The target is an AAA family ATPase from Oceanospirillales: MERIVVLGNGGSGKSFLSEEIVKANGNKLISLDDLFWEPDGFNTKRPKEIVKSDIERLKVKSNWVVEGVFGALAEAFMPYSDFVIFLDIPWEVCKASMLSRARQGQTDESLNRLIDWCAEYYTRDGKNSHSFHYALYEYFSGNKLRLESRTQVNEWLENINQARSHLTGYQ

The starting minibinder: MKSFKVKLKKGTSKKFKKRFKKTEKIADEYFDKREKVMKENKNSKRAKAAKLYAREMMNAAQEMIEEVLDQEGQ

In silico complex, binder last:
């Protein structure tokens, strides 16, 4: 697994899974949200041409993990990927994770609006939706994996860590 | 200080401009909240969780803007 696309909703564990893959395999991590926004976080959306240029440069690299909710950006990487992971995690699990991350005094209307927005992932029609992510996964012709629970994620991670251990310590 | 900027097409309706401005306000609130959350948790055990929460807010802001622009053909 050299070029991996990781799809899923907010709270599905995309970042966690991607970081664990990087630890096991040494892939370069690409977060799709970093392509849209300036690295230092001033409220500046990057021009579409710059985003396109970055994608064209990154997708041809030999080794990466790209993760995010942005289906149009992920789609650009799909022809160059050799493995696709869809974190198709139930909404209540995603919601609980998001609430847990925000508990340090983050209980206001902004959090509620974010929760409502991510809940719509499962019914929305656009490219940042369950239906679009599922289509990317379903029509991908290479190796792919749909993970539907934290248990399935953890079992898969255990398997890739055991494979890594056999390659580095006992082979 | 930079602000979130998107150029709208000429002839864009008054109704759409009002709706887009509402969405921009939500995005600006998320940018402000992101900065606060990151600063408050910079050196805590929850710094990673705060970063992920901030990223979810920024993703939602971008998604909301894209959806509104797509509805008007922007």
């Amino acid at each position: 697994m050299e070029r991996i696309v990781v799809l899923g909703n907010g709270g599905s564990g995309k970042s966690f899974l991607s970081e664990e893959i990087v630890k096991a395999n040494g892939n370069k991590l690409i977060s799709l949200d970093d392509l849209f926004w300036e690295p230092d976080g001033f409220n500046t959306k990057r021009p579409k041409e710059i985003v396109k240029s970055d994608i064209e440069r990154l997708k041809v690299k030999s080794n990466w993990v790209v993760e995010g909710v942005f289906g149009a950006l992920a789609e650009a990487f799909m022809p160059y990927s050799d493995f696709v992971i869809f974190l198709d995690i139930p909404w209540e699990v995603c919601k609980a994770s998001m609430l847990s991350r925000a508990r340090q005094g983050q209980t206001d209307e902004s959090l509620n609006r974010l929760i409502d927005w991510c809940a719509e992932y499962y019914t929305r029609d656009g490219k940042n939706s369950h239906s679009f992510h599922y289509a990317l996964y379903e029509y991908f012709s290479g190796n792919k994996l749909r993970l539907e629970s934290r248990t399935q994620v953890n079992e898969w991670l255990e398997n890739i860590n055991q494979a890594r251990s056999h390659l580095t310590g006992y082979q | 200080m930079k602000s979130f900027k998107v150029k709208l097409k000429k002839g864009t309706s008054k109704k759409f401009k009002k709706r887009f401005k509402k969405t921009e306000k939500i995005a600006d609130e998320y940018f402000d909240k992101r900065e606060k959350v990151m600063k408050e948790n910079k050196n805590s055990k929850r710094a990673k969780a705060a970063k992920l929460y901030a990223r979810e807010m920024m993703n939602a802001a971008q998604e909301m803007i894209e959806e509104v622009l797509d509805q008007e053909g922007q």

Every structure and binding outcome here is predicted by computation, not measured.

## Variant 1

Binder Ala49 rests against target Arg101, and binder Gln62 against target Phe36, Lys45 and Phe70. What does p.Ala49Trp/p.Gln62Leu do?

Result: It scores far below the starting design, which remains the incumbent. No reliable binding pose emerges. Added bulk or the lost amide could be responsible.

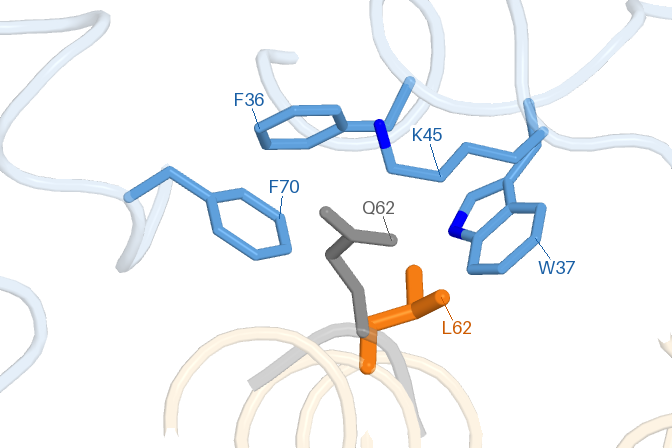
p.Gln62Leu overlaid on the incumbent's pose, with the old side chain gray, the new one orange, and target Phe36, Trp37, Lys45 and Phe70 blue. Each close-up shows one of several predicted models, with close polar atoms joined by dashes; the description keeps to bonds found in a majority of the models.

## Variant 2

Binder Arg46 hydrogen-bonds to the target backbone at Ser100 and Arg101. How does p.Arg46Ala/p.Gln62Glu, which also replaces the glutamine beside target Phe36, fare?

Result: The modelled interaction gets much weaker, and the binder cannot be placed confidently. Both variants so far alter binder Gln62, suggesting that it matters, though neither isolates it.

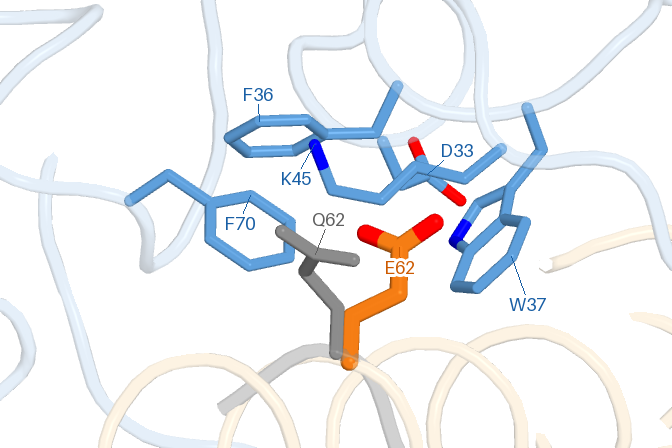
p.Gln62Glu overlaid on the incumbent's pose, near target Phe36, Lys45 and Phe70.

## Variant 3

Binder Glu63, on helix 2, sits among target Val69, Phe70, Trp117 and Asn128, hydrogen-bonding to that tryptophan and forming a salt bridge with target Arg124. What follows from p.Glu63Met?

Result: It outperforms in silico and becomes the incumbent. Methionine keeps the four neighbours without the polar bonds, and other binder residues gain contact with target Phe42. This largely hydrophobic pocket probably suits an uncharged chain, since burying a carboxylate means stripping away its water.

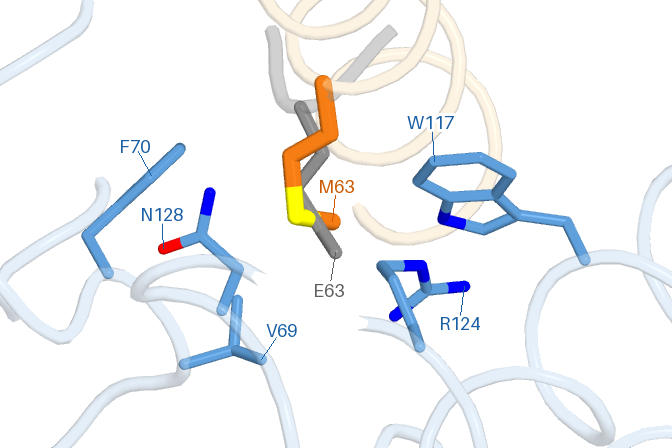
p.Glu63Met among target Val69, Phe70, Trp117, Arg124 and Asn128.

## Variant 4

Binder Met57 only grazes target Leu114, while binder Glu67 lies against target Trp117. What about p.Met57Leu/p.Glu67Tyr?

Result: The predicted effect is positive, and both mutations carry forward. Leucine settles against target Leu114, and tyrosine spans target Trp117, Arg124 and Asp125. Fuller packing at either site could explain the gain.

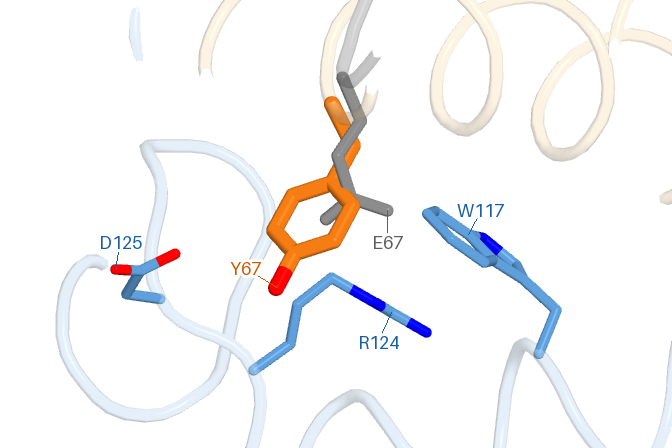
p.Glu67Tyr beside target Trp117, Arg124 and Asp125.

## Variant 5

On helix 1, binder Phe31 now contacts target Asn43. How does p.Phe31Met compare?

Result: This variant is expected to be a stronger binder and takes over as incumbent. Methionine touches both target Asn43 and Trp37, perhaps because a flexible chain fits where a rigid ring cannot. Binder Ser3 also gains contact with that tryptophan.

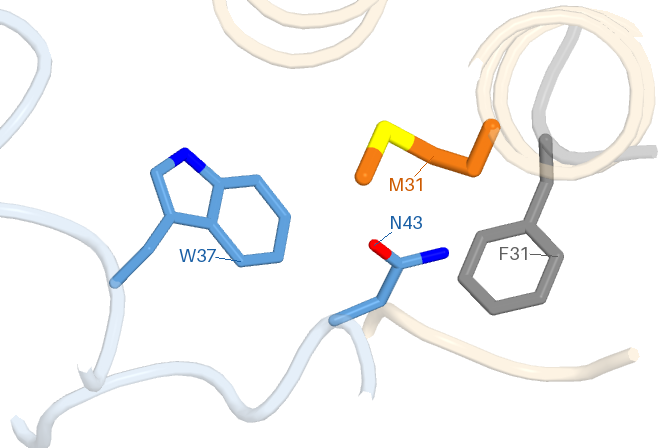
p.Phe31Met with target Trp37 and Asn43.

## Variant 6

Binder Arg34, on helix 1, hydrogen-bonds to target Asn43. What happens with p.Arg34Ala?

Result: It underperforms in silico and is set aside. Alanine merely brushes target Phe42, and several contacts rearrange elsewhere. The missing hydrogen bond may account for the cost in this background.

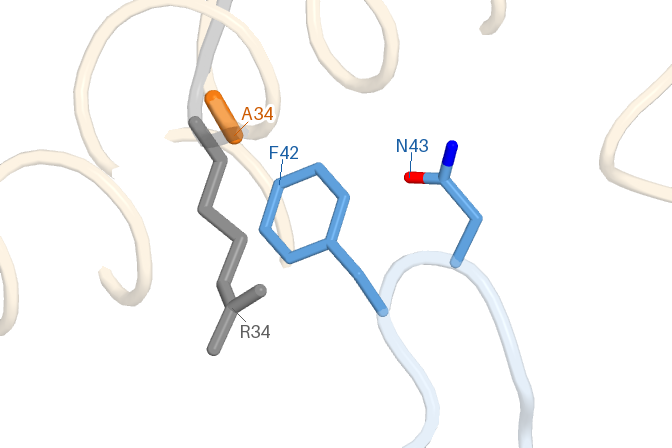
p.Arg34Ala near target Phe42 and Asn43.

## Variant 7

Ser3, in the binder's N-terminal loop, touches target Trp37. What is the effect of p.Ser3Tyr?

Result: The predicted effect is strongly negative, so the incumbent stays. Tyrosine lies against target Asn43 instead, while binder Phe4 and Gln62 lose target Lys45. The large ring plausibly disturbs the surrounding fit.

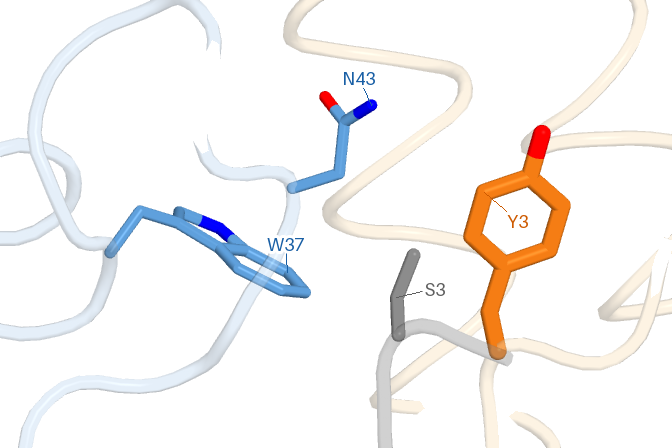
p.Ser3Tyr with target Trp37 and Asn43.

## Variant 8

Binder Asn59 meets target Asp33 and Phe70, and binder Met64 meets target Trp117. Where does p.Asn59Arg/p.Met64Ile land?

Result: It scores far below the incumbent, with no dependable pose. Arginine may be too long for its site, or branched isoleucine may fit the tryptophan poorly.

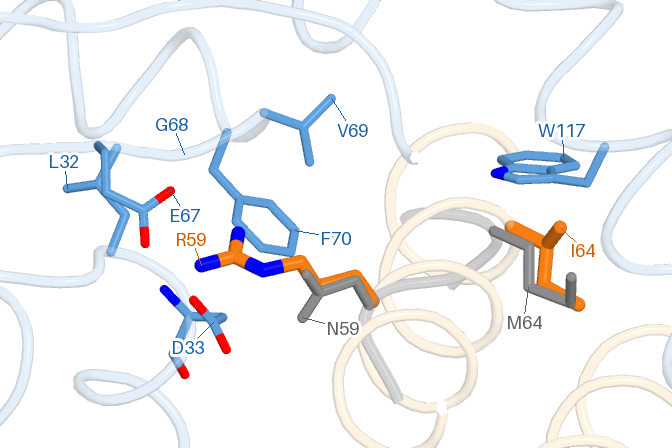
p.Asn59Arg/p.Met64Ile overlaid on the incumbent's pose, near target Asp33, Phe70 and Trp117.

## Variant 9

Binder Ala60, on helix 2, faces target Trp117. Does p.Ala60Val make a difference?

Result: The modelled interaction is about unchanged, and alanine stays. Valine reaches target Leu114 as well, but binder Glu56 loses its contact there, so the changes may cancel.

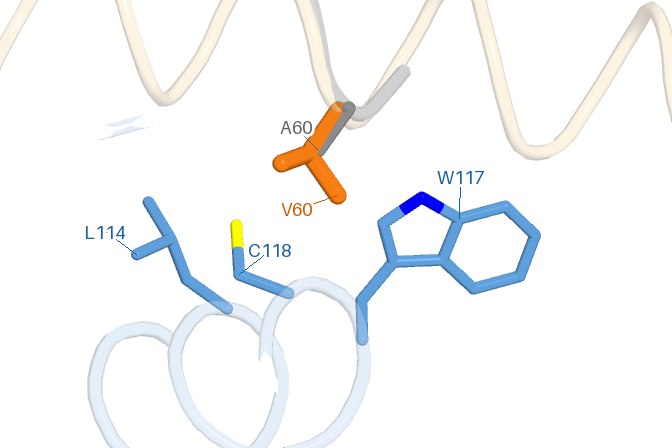
p.Ala60Val beside target Leu114, Trp117 and Cys118.

## Variant 10

Binder Ser3 still touches target Trp37, and binder Arg34 still bonds to target Asn43. What does p.Ser3Tyr/p.Arg34Gln bring?

Result: A much weaker binder is expected, and neither mutation is kept. Glutamine preserves the hydrogen bond, while tyrosine again moves to target Asn43. Given its effect alone, tyrosine is the likelier cause.

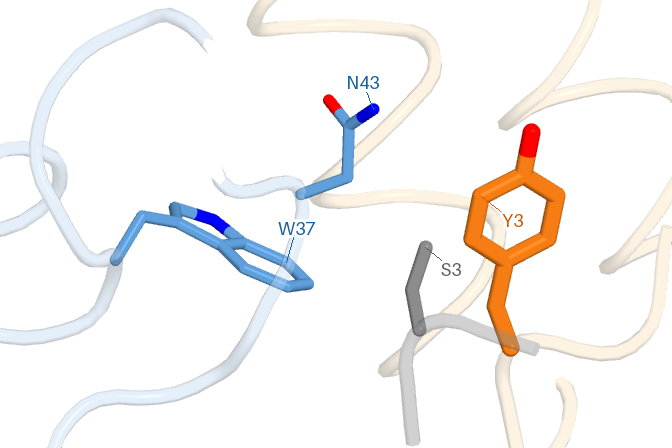
p.Ser3Tyr near target Trp37 and Asn43.

## Variant 11

Binder Lys33 forms a salt bridge with target Asp108. Binder Tyr67 leans on target Arg124 and hydrogen-bonds to target Asp125. How does p.Lys33Gly/p.Tyr67Leu perform?

Result: It underperforms heavily in silico and is dropped. Glycine only skims target Ser110, and leucine reaches just target Trp117. Either lost polar interaction could matter, as could glycine's tendency to loosen helices.

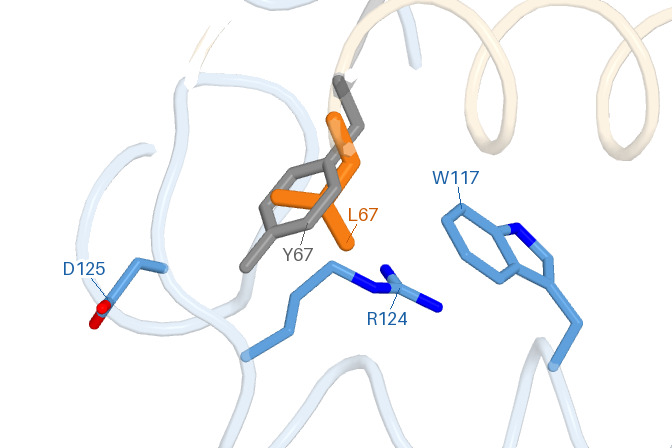
p.Tyr67Leu with target Trp117, Arg124 and Asp125.

## Variant 12

Binder Tyr30 lies against target Arg113 and Leu114, hydrogen-bonding to their backbone, while binder Arg34 bonds to target Asn43. What comes of p.Tyr30Leu/p.Arg34Ala?

Result: The modelled interaction gets stronger, making this the incumbent. Leucine contacts target Ser110, and alanine has no steady partner. Binder Ile26, Lys48 and Leu57 pick up target Arg113, Glu19 and Ser110, respectively. Because p.Arg34Ala alone scores below the same incumbent, leucine appears to drive the gain, perhaps by letting helix 1 settle differently.

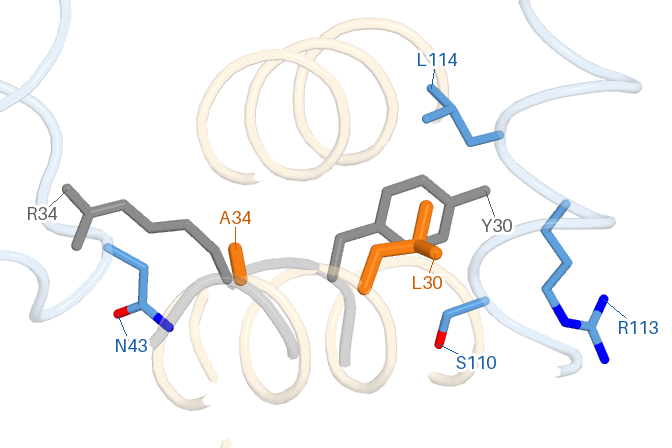
p.Tyr30Leu/p.Arg34Ala with target Asn43, Ser110, Arg113 and Leu114.

## Variant 13

Binder Glu29 hardly reaches target Ser110 and Arg113, whereas binder Leu57 nestles against target Ser110 and Leu114. What does p.Glu29Arg/p.Leu57Pro change?

Result: It scores far below the incumbent. Both new residues make only glancing contacts, the pose shifts, and binder Arg46 and Leu52 lose target Arg101. Proline, which breaks helical hydrogen bonding, may distort helix 2, although it is not tested alone.

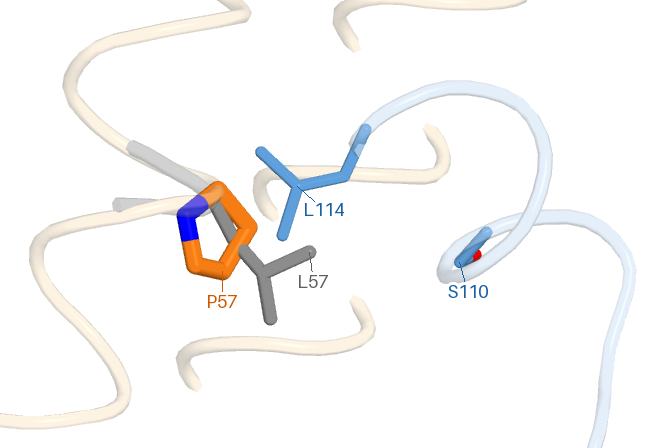
p.Leu57Pro beside target Ser110 and Leu114.

## Variant 14

Binder Asp32 has no consistent target contact, and binder Ala49 now just grazes target Arg101. How about p.Asp32Glu/p.Ala49Glu?

Result: The predicted effect is roughly neutral, and the incumbent holds. The glutamates only brush target Asn43 and Arg101, respectively, probably too peripherally to matter.

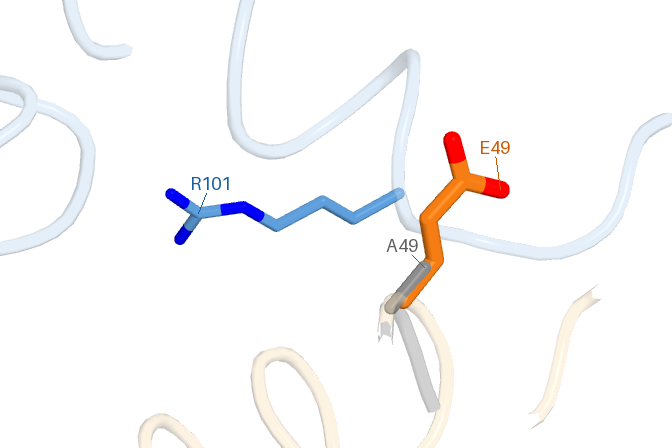
p.Ala49Glu near target Arg101.

## Variant 15

Binder Leu52 rests on target Arg101, with binder Ala49 at its fringe. Where does p.Ala49Gln/p.Leu52Asp rank?

Result: It scores about level with the incumbent and is not adopted. Aspartate keeps the contact, and glutamine stays marginal. No salt bridge to the arginine appears, which may be why the opposite charge adds little.

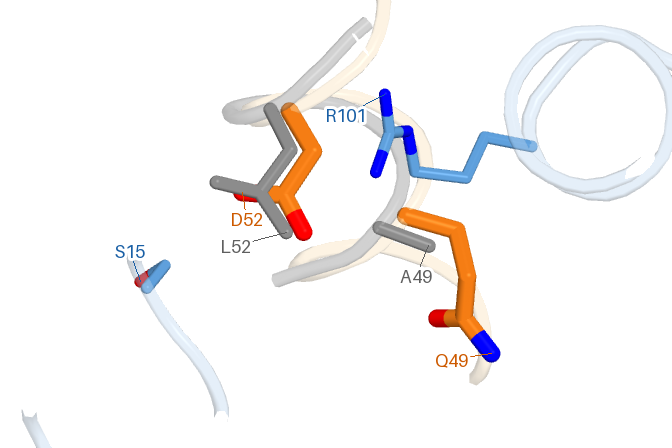
p.Ala49Gln/p.Leu52Asp with target Ser15 and Arg101.

## Variant 16

Binder Glu56 contacts target Gly10 and Leu114, while binder Glu66 skims target Phe36 and Asn128. What happens with p.Glu56Met/p.Glu66Asp?

Result: The modelled interaction gets far weaker, with no trustworthy pose, and the pair is discarded. Removing the acid near target Arg101 is a plausible cause, but the second mutation cannot be excluded.

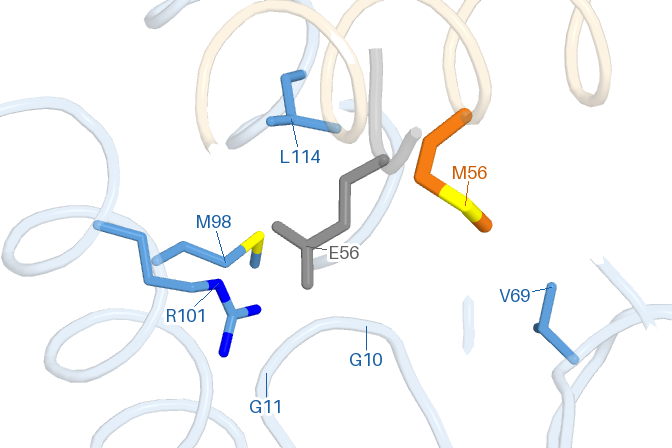
p.Glu56Met overlaid on the incumbent's pose, near target Gly10, Arg101 and Leu114.

## Variant 17

What if p.Glu56Asp shortens that same binder side chain beside target Gly10 and Leu114?

Result: It performs about the same in silico, so glutamate remains. Aspartate touches target Met98 and Leu114 and forms a salt bridge with target Arg101. Binder Tyr67 meanwhile loses target Asp125, possibly offsetting that gain.

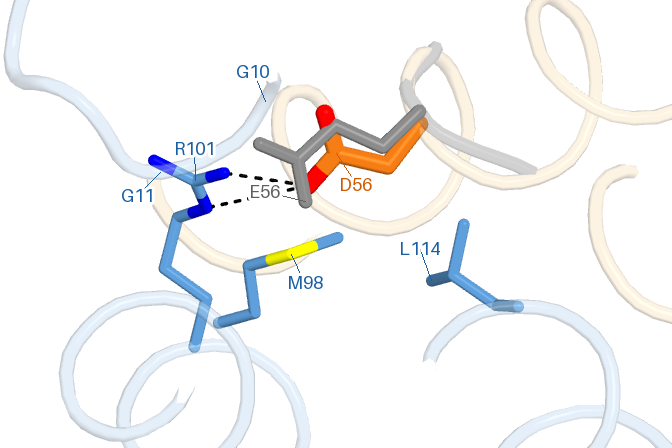
p.Glu56Asp among target Gly10, Met98, Arg101 and Leu114.

## What the predictions favor

The best design carries p.Tyr30Leu/p.Phe31Met/p.Arg34Ala/p.Met57Leu/p.Glu63Met/p.Glu67Tyr. It has a confidently modelled interface and is expected to be a much stronger binder than the start.

Its sequence: MKSFKVKLKKGTSKKFKKRFKKTEKIADELMDKAEKVMKENKNSKRAKAAKLYARELMNAAQMMIEYVLDQEGQ

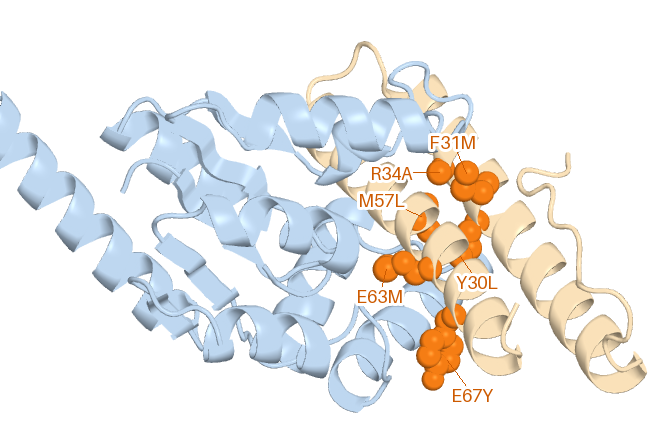
The final complex, with the target pale blue, the binder pale orange and side chains that differ from the start as orange spheres.

The predictions favor hydrophobic side chains along binder helix 2: Met63 in the pocket formed by target Val69, Phe70 and Trp117, with binder Ala60 and Met64 against the same tryptophan. Binder Leu57 and Tyr67, favored as a pair, extend this surface toward target Leu114 and Asp125. On binder helix 1, Met31 is preferred beside target Trp37, and Leu30, accompanied by Ala34, beside target Ser110.

Around that core, the predictions favor keeping the binder's polar contacts: Lys33, Arg46, Asn59, Gln62 and an acid of either length at position 56. That evidence is less direct, since each is lost only in a double mutation. Binder positions 32, 49 and 52 tolerate the polar replacements tried. The models argue against tyrosine at binder position 3 and, more tentatively, against tryptophan at 49 and proline or glycine in the contacting helices.